# Fitting a minibinder to a helical site on type-4 uracil-DNA glycosylase

This site on a bacterial type-4 uracil-DNA glycosylase posed a problem of mixed chemistry. Its helices presented leucine, methionine and tryptophan side chains among arginines, a lysine and a glutamate, so a binder had to cover nonpolar surface while leaving charged groups with either water or a polar partner.

Target sequence: MCGLCENRRNVVFGSGNPDADLMFIGEAPGAEEDRTGLPFVGAAGALLTRMIEAIGFQRDEVYIANVIKCRPPGNRDPKPEEVGTCKPFLERQIEYIQPVAICALGLFAARTLLGTDEPMGSLRGRLFSYRGIHLIPTYHPAALLRNRHWKRPAWEDLQLLRRVYDNADC

Starting minibinder, 86 residues: QNEEEIYEKALQLFYVLAFMYGDDGTEYLDKDNNIFYFDIEYDGNDLKFSFNANTKELEFVPSTPDDEDLIDIYYDVEEIFFYILN

Predicted complex (target, then binder):
Amino acid sequence: MCGLCENRRNVVFGSGNPDADLMFIGEAPGAEEDRTGLPFVGAAGALLTRMIEAIGFQRDEVYIANVIKCRPPGNRDPKPEEVGTCKPFLERQIEYIQPVAICALGLFAARTLLGTDEPMGSLRGRLFSYRGIHLIPTYHPAALLRNRHWKRPAWEDLQLLRRVYDNADC
Amino acid sequence: QNEEEIYEKALQLFYVLAFMYGDDGTEYLDKDNNIFYFDIEYDGNDLKFSFNANTKELEFVPSTPDDEDLIDIYYDVEEIFFYILN
Repeated sequence: MCGLCENRRNVVFGSGNPDADLMFIGEAPGAEEDRTGLPFVGAAGALLTRMIEAIGFQRDEVYIANVIKCRPPGNRDPKPEEVGTCKPFLERQIEYIQPVAICALGLFAARTLLGTDEPMGSLRGRLFSYRGIHLIPTYHPAALLRNRHWKRPAWEDLQLLRRVYDNADC
Repeated sequence: QNEEEIYEKALQLFYVLAFMYGDDGTEYLDKDNNIFYFDIEYDGNDLKFSFNANTKELEFVPSTPDDEDLIDIYYDVEEIFFYILN
């Protein structure tokens, strides 16, 4: 697996509906996620739940995952080799679930999936494609907790995500 | 029913406001009068709104905020509400 497994309490693969039309993909597990084995269960996870509900979904109707499956020591940013080891598992999850759309939560997830060096300000608010699947980048919930003024742009991104879902359901 | 659709939109408005403005909040429906009440905590303030599903009117409670920060939030809430409703 990735080199992070030495210090982890739990591997955090994902949670939610394995037949979901929407996937939300973040960066890596934090302390609470490592303790429970579930993605997005800390404060950022609580905000993510509100984001999902704001566009008319229950949390258990979507699929939630991270690029990195084990908590980095001290919550440091993941290293490139850790990404390379963990990314194939994420790719398999996406292939299995075959969602209509992916919401990339934060710059790390967006850049990893899109293979780009662009900053979040250039990426959010736009519709991309990941292997034929719609992809919409937005700010990570942890960043929204620290920067409340980014919540309005994030809400606009969620509206775009919902419109993509609604149009595919026609 | 139009009535059920309006209720769903009012609840969605609450979830949007809870996302935008607070970590916590409550909502309830006065079924006899078809009025939703929202109470959201934001930055030490109580953001209280009522939405009358019969008249489709949204009100800030109290109706005229004097604080410039609250006035800006009130206009943001109105903008969000119109977006969801339409």

In the starting design, the binder's first helix laid Val16, Phe19 and Met20 against target Trp155 and its neighbours, with further contacts from two strands and a second helix. All structures and binding effects described here were computed, and would need to be confirmed by experiment. Each trial was made from the best design so far, the incumbent, and compared with it.

## 1. Y15S and A18M

With Y15S and A18M, predicted affinity increased greatly, and the pair was carried forward. On the binder's first helix, Tyr15 had rested against target Glu53; Ser15 kept that contact and added a hydrogen bond. Binder Met18 lay against target Arg50, which Ala18 had scarcely reached. Binder Gln12 also settled onto target Ala54 and Gly56, although binder Asp23 lost its salt bridge to target Arg50. The smaller serine may have let the helix sit closer, but neither substitution was tested alone.

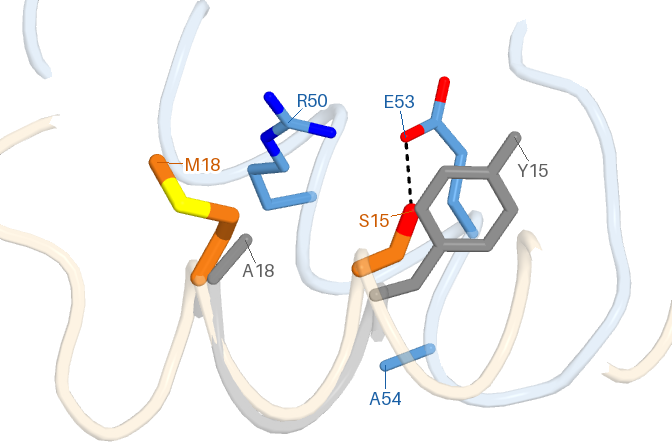
Y15S and A18M beside target Arg50, Glu53 and Ala54, with old side chains in gray, new ones in orange and target residues in blue. The close-ups each come from a single predicted structure, whose polar contacts are dashed; only those that persist from model to model count as bonds in the text.

## 2. Q12M

Q12M ranked worse than the incumbent. Binder Gln12 had hydrogen-bonded to the backbone of target Ala54, at the end of a helix, whereas methionine only grazed the stretch from Glu53 to Gly56. The hydrogen bond from binder Ser15 to target Glu53 also disappeared. Helix ends expose backbone groups, and methionine probably lacked the polar tip needed to engage them.

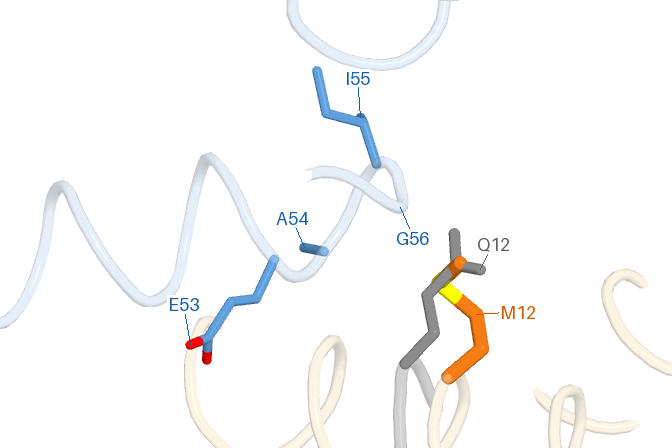
Q12M beside target Glu53, Ala54, Ile55 and Gly56.

## 3. S15E and Y83A

Combining S15E with Y83A gave a far poorer predicted binder. The variant could not be placed reliably on the target, so its contacts were unknown. Glutamate may have been repelled by target Glu53, the serine's former partner, while alanine removed the second-helix ring that had covered target Trp155 and Gln159. Either could have contributed.

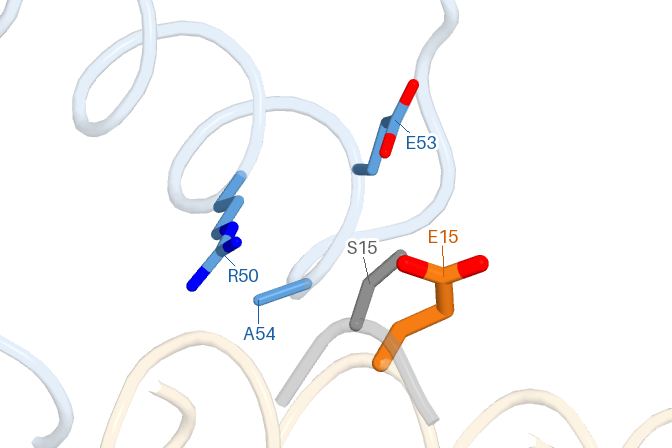
S15E with target Arg50, Glu53 and Ala54.

## 4. F14Y and F19Y

The predicted effect of F14Y with F19Y was negative. Binder Phe19 had sat among target Leu47, Met51, Leu144, Lys151 and Trp155. Tyrosine kept these neighbours, reached Arg50 and added a hydrogen bond to the Lys151 backbone. Binder Tyr14 lost the phenylalanine's faint contact with target Arg50. The new bond may not have repaid the cost of taking a hydroxyl out of water, though position 14 could equally have been responsible.

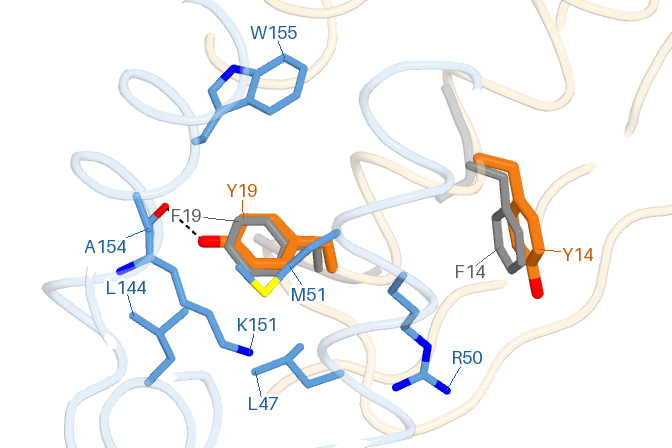
F19Y and F14Y with target residues including Leu47, Arg50, Met51, Lys151 and Trp155.

## 5. F19M

F19M left predicted affinity about the same, and the incumbent kept its phenylalanine. Binder Met19 gave up packing against target Leu144 and Lys151 but reached Arg50, Ala154 and Leu158. It retained target Leu47, Met51 and Trp155, along with the backbone hydrogen bond to Lys151. This pocket seemed to need nonpolar bulk more than an aromatic ring as such.

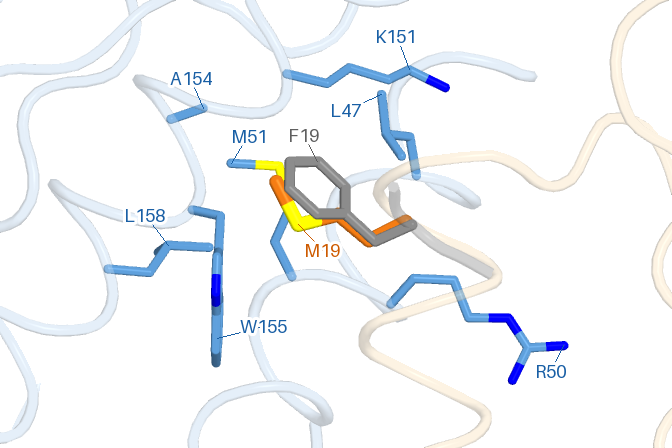
F19M among target Leu47, Arg50, Met51, Lys151, Ala154, Trp155 and Leu158.

## 6. Q12Y and S15A

Together, Q12Y and S15A were expected to hurt binding. Binder Tyr12 preserved the hydrogen bond to the backbone of target Ala54, but exchanged contact with Gly56 for Ile55. Binder Ala15 still met target Glu53, with no hydroxyl to bond to it. That missing bond or the bulkier ring may have outweighed gains elsewhere, including a salt bridge from binder Asp43 to target Arg148.

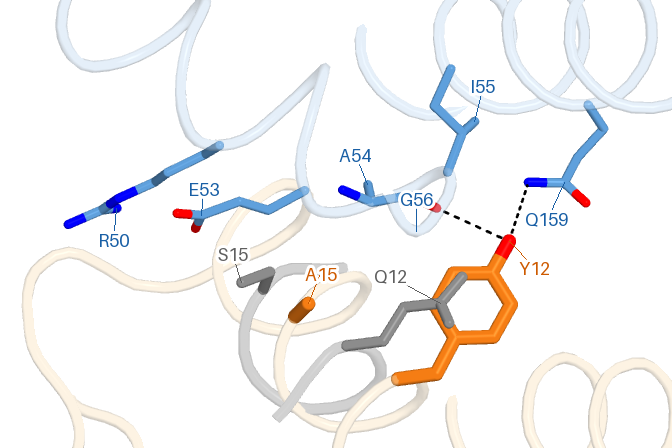
Q12Y and S15A near target Arg50, Glu53, Ala54, Ile55 and Gly56.

## 7. D23T and Y83F

Predicted affinity decreased with D23T and Y83F. On the binder's first strand, Asp23 had formed a salt bridge with target Arg148, which threonine only brushed. Binder Tyr21 lost its backbone hydrogen bond to that arginine, though binder Asp43 gained a salt bridge to it. Binder Phe83 still covered target Trp155 and Gln159 and added Arg163. Removing an acid beside an arginine was a plausible cause, but its effect was not isolated.

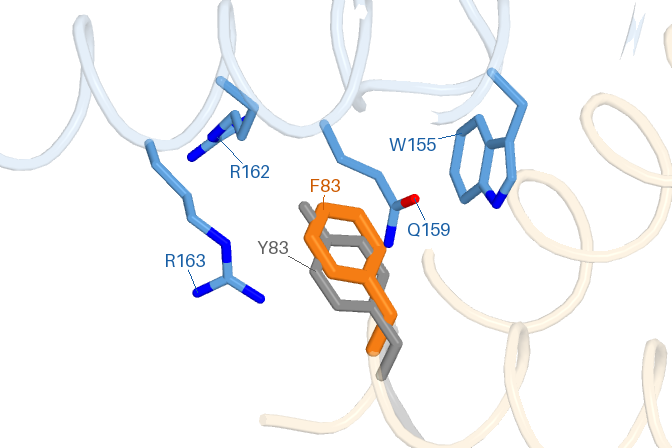
Y83F beside target Trp155, Gln159, Arg162 and Arg163.

## 8. F19H and M20R

The variant carrying F19H and M20R ranked far worse. No dependable bound arrangement emerged. In the incumbent, binder Phe19 filled the nonpolar pocket and binder Met20 lay against target Arg152 and Trp155. Histidine would have brought polarity into that pocket, and arginine a positive charge beside target Lys151 and Arg152, both probably unwelcome at the centre of the interface.

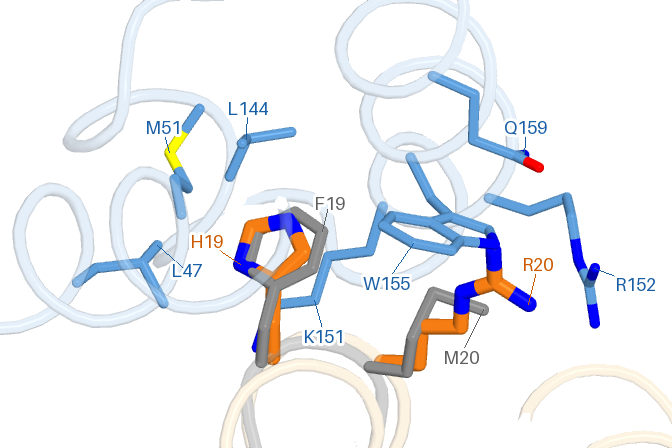
F19H and M20R laid onto the incumbent's pose, near target Leu47, Met51, Lys151, Arg152 and Trp155.

## 9. F19Y and Y83N

F19Y paired with Y83N produced a poorer predicted binder. Binder Tyr19 again bonded to the backbone of target Lys151, this time losing Leu144, while binder Asn83 made no lasting contact where tyrosine had covered target Trp155 and Gln159. Binder Gln12 lost its packing and Ser15 its hydrogen bond, although Gly22 gained a backbone bond to target Arg50. The added hydrogen bonds apparently could not offset these losses.

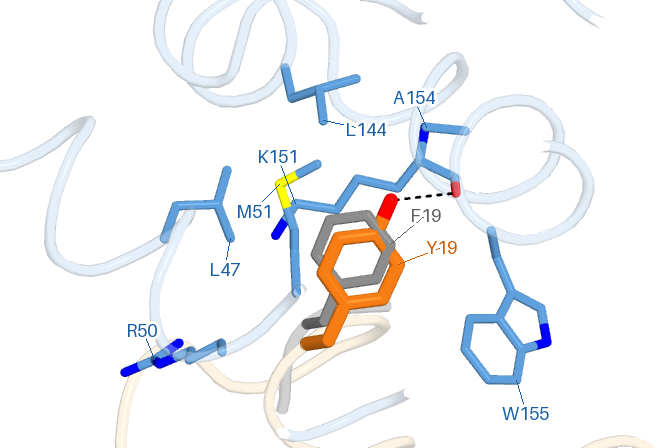
F19Y among target Leu47, Arg50, Met51, Leu144, Lys151 and Trp155.

## 10. Y83I

On its own, Y83I had a negative predicted effect. Binder Ile83 lost the tyrosine's contact with target Trp155 and only skimmed Gln159. With no second substitution to confuse the comparison, this suggested that being nonpolar was insufficient here: a short, branched side chain seemed unable to span the gap from the second helix.

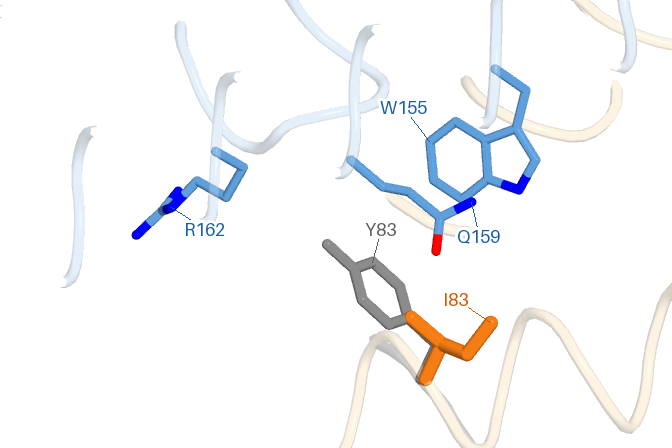
Y83I facing target Trp155, Gln159 and Arg162.

## 11. F81Y and Y83W

F81Y and Y83W gave a better predicted binder, which became the incumbent. Binder Trp83 kept target Trp155 and Gln159 and extended to Arg162, although binder Tyr21 lost its backbone hydrogen bond to target Arg148. Binder position 81 had no persistent target contact before or after. The broad indole, well suited to lying along an arginine, was the likelier source of the gain, but the two substitutions were not separated.

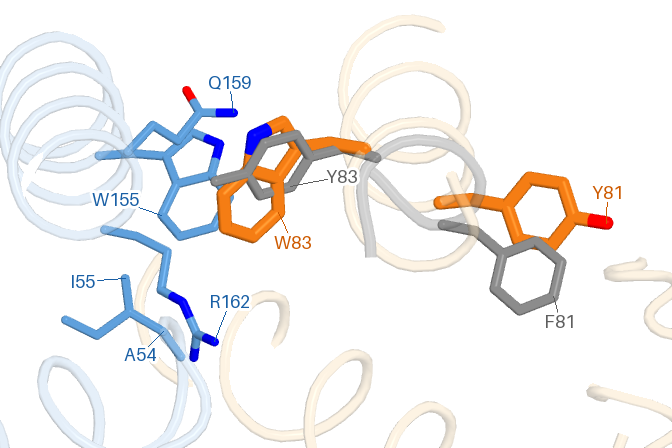
Y83W and F81Y with target Ala54, Ile55, Trp155, Gln159 and Arg162.

## 12. Q12W and W83T

Predicted affinity decreased sharply with Q12W and W83T. Binder Thr83 lost target Trp155 and Arg162 and hardly reached Gln159. Binder Trp12 still bonded to the backbone of target Ala54, but leaned on Ile55 instead of Ala54 and Gly56, and binder Ser15 lost its bond to target Glu53. Shortening position 83 probably cost packing, as with isoleucine, and bulk at position 12 may have added to the penalty.

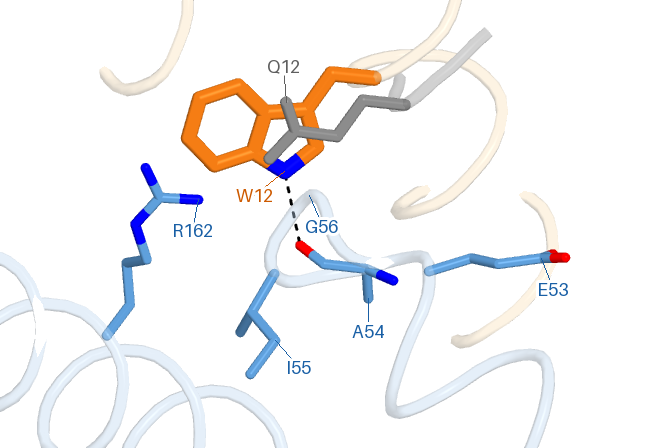
Q12W near target Glu53, Ala54, Ile55, Gly56 and Arg162.

## 13. Q12N and M20D

Q12N with M20D was expected to hurt binding severely. The modelled complex was too uncertain for contacts to be read. Asparagine might have been too short to reach the backbone of target Ala54. Aspartate, despite the nearby positive charge of target Arg152, would have replaced the methionine's nonpolar contact on target Trp155 with a group that is costly to bury.

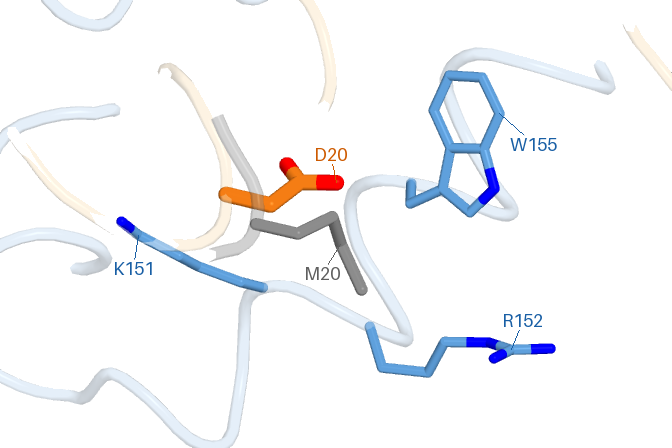
M20D laid onto the incumbent's pose, beside target Lys151, Arg152 and Trp155.

## 14. F14V and I80M

The combination of F14V and I80M ranked worse. On the binder's second helix, Met80 met target Trp155 as isoleucine had, and Trp83 gained target Ile55. Binder Val14 lost only a marginal contact with target Arg50. These small differences did not explain the result.

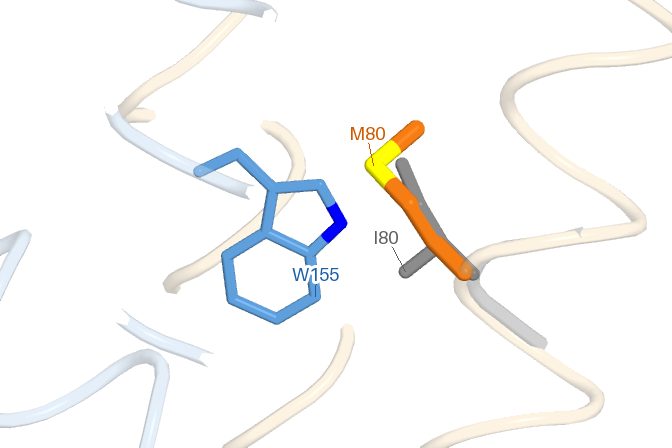
I80M beside target Trp155.

## 15. M20I and W83Y

For M20I with W83Y, the predicted effect was negative. Binder Ile20 kept target Trp155 but lost Arg152, and the return to binder Tyr83 gave up target Arg162. Binder Ile80 also left target Trp155. New contacts from binder Phe19 to target Ala154 and Leu158, and from binder Asp76 to target Arg152, apparently did not compensate for the shorter reach of the two replacements.

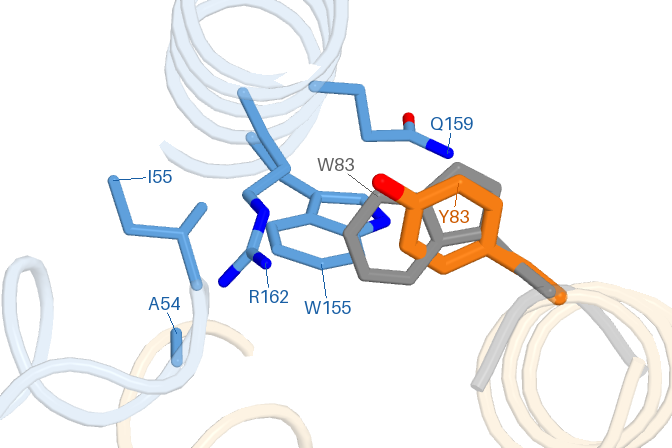
W83Y with target Ala54, Ile55, Trp155, Gln159 and Arg162.

## 16. F14T

F14T alone made a poorer predicted binder. Binder Phe14 had only glanced off target Arg50, and threonine made no stable contact, so the interface offered little explanation. Phenylalanine may have supported the binder's own fold or the placement of its first helix, which would also fit the poorer variants containing Tyr14 and Val14.

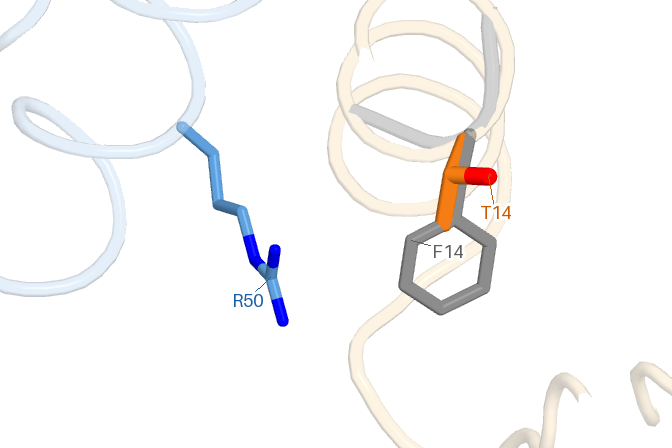
F14T near target Arg50.

## 17. S15Q and I80L

With S15Q and I80L, the design ranked far worse. Binder Gln15 touched target Glu53 without hydrogen-bonding to it, while binder Leu80 remained on target Trp155. Binder Gln12 lost its packing against target Ala54 and Gly56, and binder Trp83 lost target Arg162. A longer side chain at position 15 may have held the helix away, as the original tyrosine perhaps had, though a contribution from leucine could not be excluded.

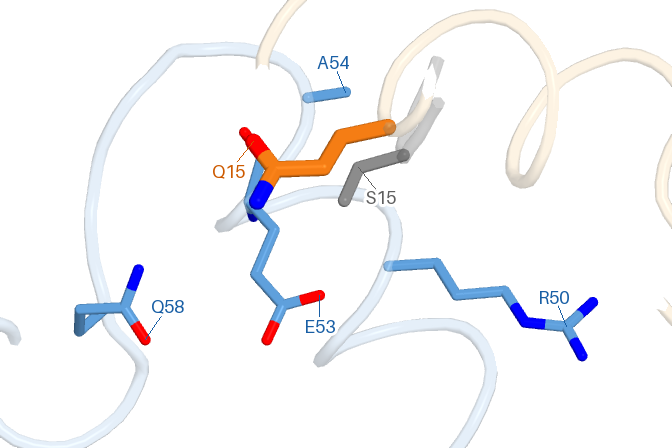
S15Q near target Arg50, Glu53, Ala54 and Gln58.

## 18. V16A

V16A was expected to help binding and was kept. Despite its smaller size, binder Ala16 retained the valine's contacts with target Ala54 and Trp155. The gains appeared around it: binder Ser15 hydrogen-bonded to target Arg50, binder Phe19 packed against the same arginine, and binder Trp83 reached target Ile55. Trimming the side chain probably allowed a closer fit, and alanine's greater preference for helices may also have helped.

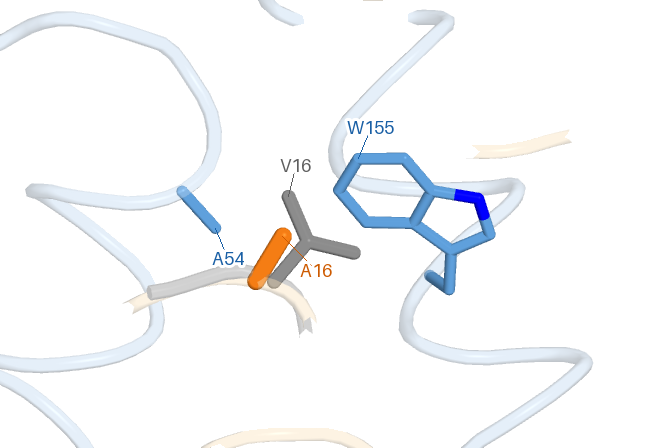
V16A beside target Ala54 and Trp155.

## The final design and what the target favored

The best design came from trial 18 and carried Y15S, V16A, A18M, F81Y and Y83W. It ranked far better than the start, and its interface was predicted with confidence.

Final sequence: QNEEEIYEKALQLFSALMFMYGDDGTEYLDKDNNIFYFDIEYDGNDLKFSFNANTKELEFVPSTPDDEDLIDIYYDVEEIYFWILN

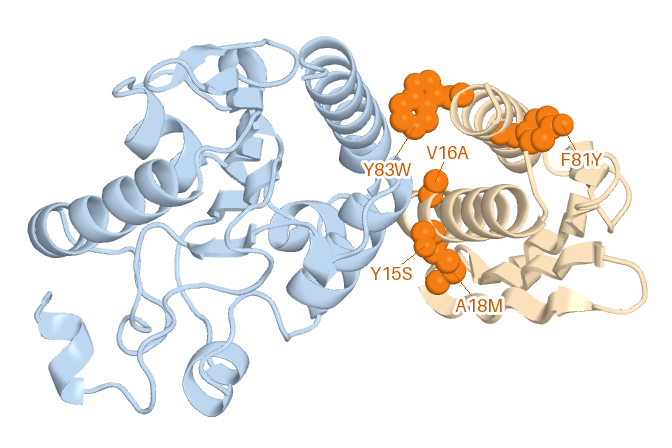
The whole final complex, with the target in pale blue, the binder in pale orange and side chains that differ from the start as orange spheres.

The predictions favored a nonpolar core around target Trp155, formed by binder Ala16, Phe19, Met20, Ile80 and Trp83. Position 19 accepted phenylalanine or methionine about equally, position 20 fared best with methionine, and position 83 with a large aromatic ring. Small side chains suited binder positions 15 and 16, with Ser15 hydrogen-bonding to target Arg50 and Glu53.

Around that core, the favored design used binder Gln12 to engage the backbone of target Ala54 and binder Met18 to cover target Arg50. Acids met the basic rim: binder Asp23 paired with target Arg148, and binder Asp76 and Glu79 with target Arg152, although those last two acids were never varied.

Single substitutions argued against methionine at binder position 12, isoleucine at 83 and replacing Phe14 with threonine, despite its slight contact. With less certainty, because the evidence came from paired substitutions, the predictions also disfavored long side chains at 15, bulky rings at 12, removal of the acid at 23, and polar or charged groups at 19 and 20.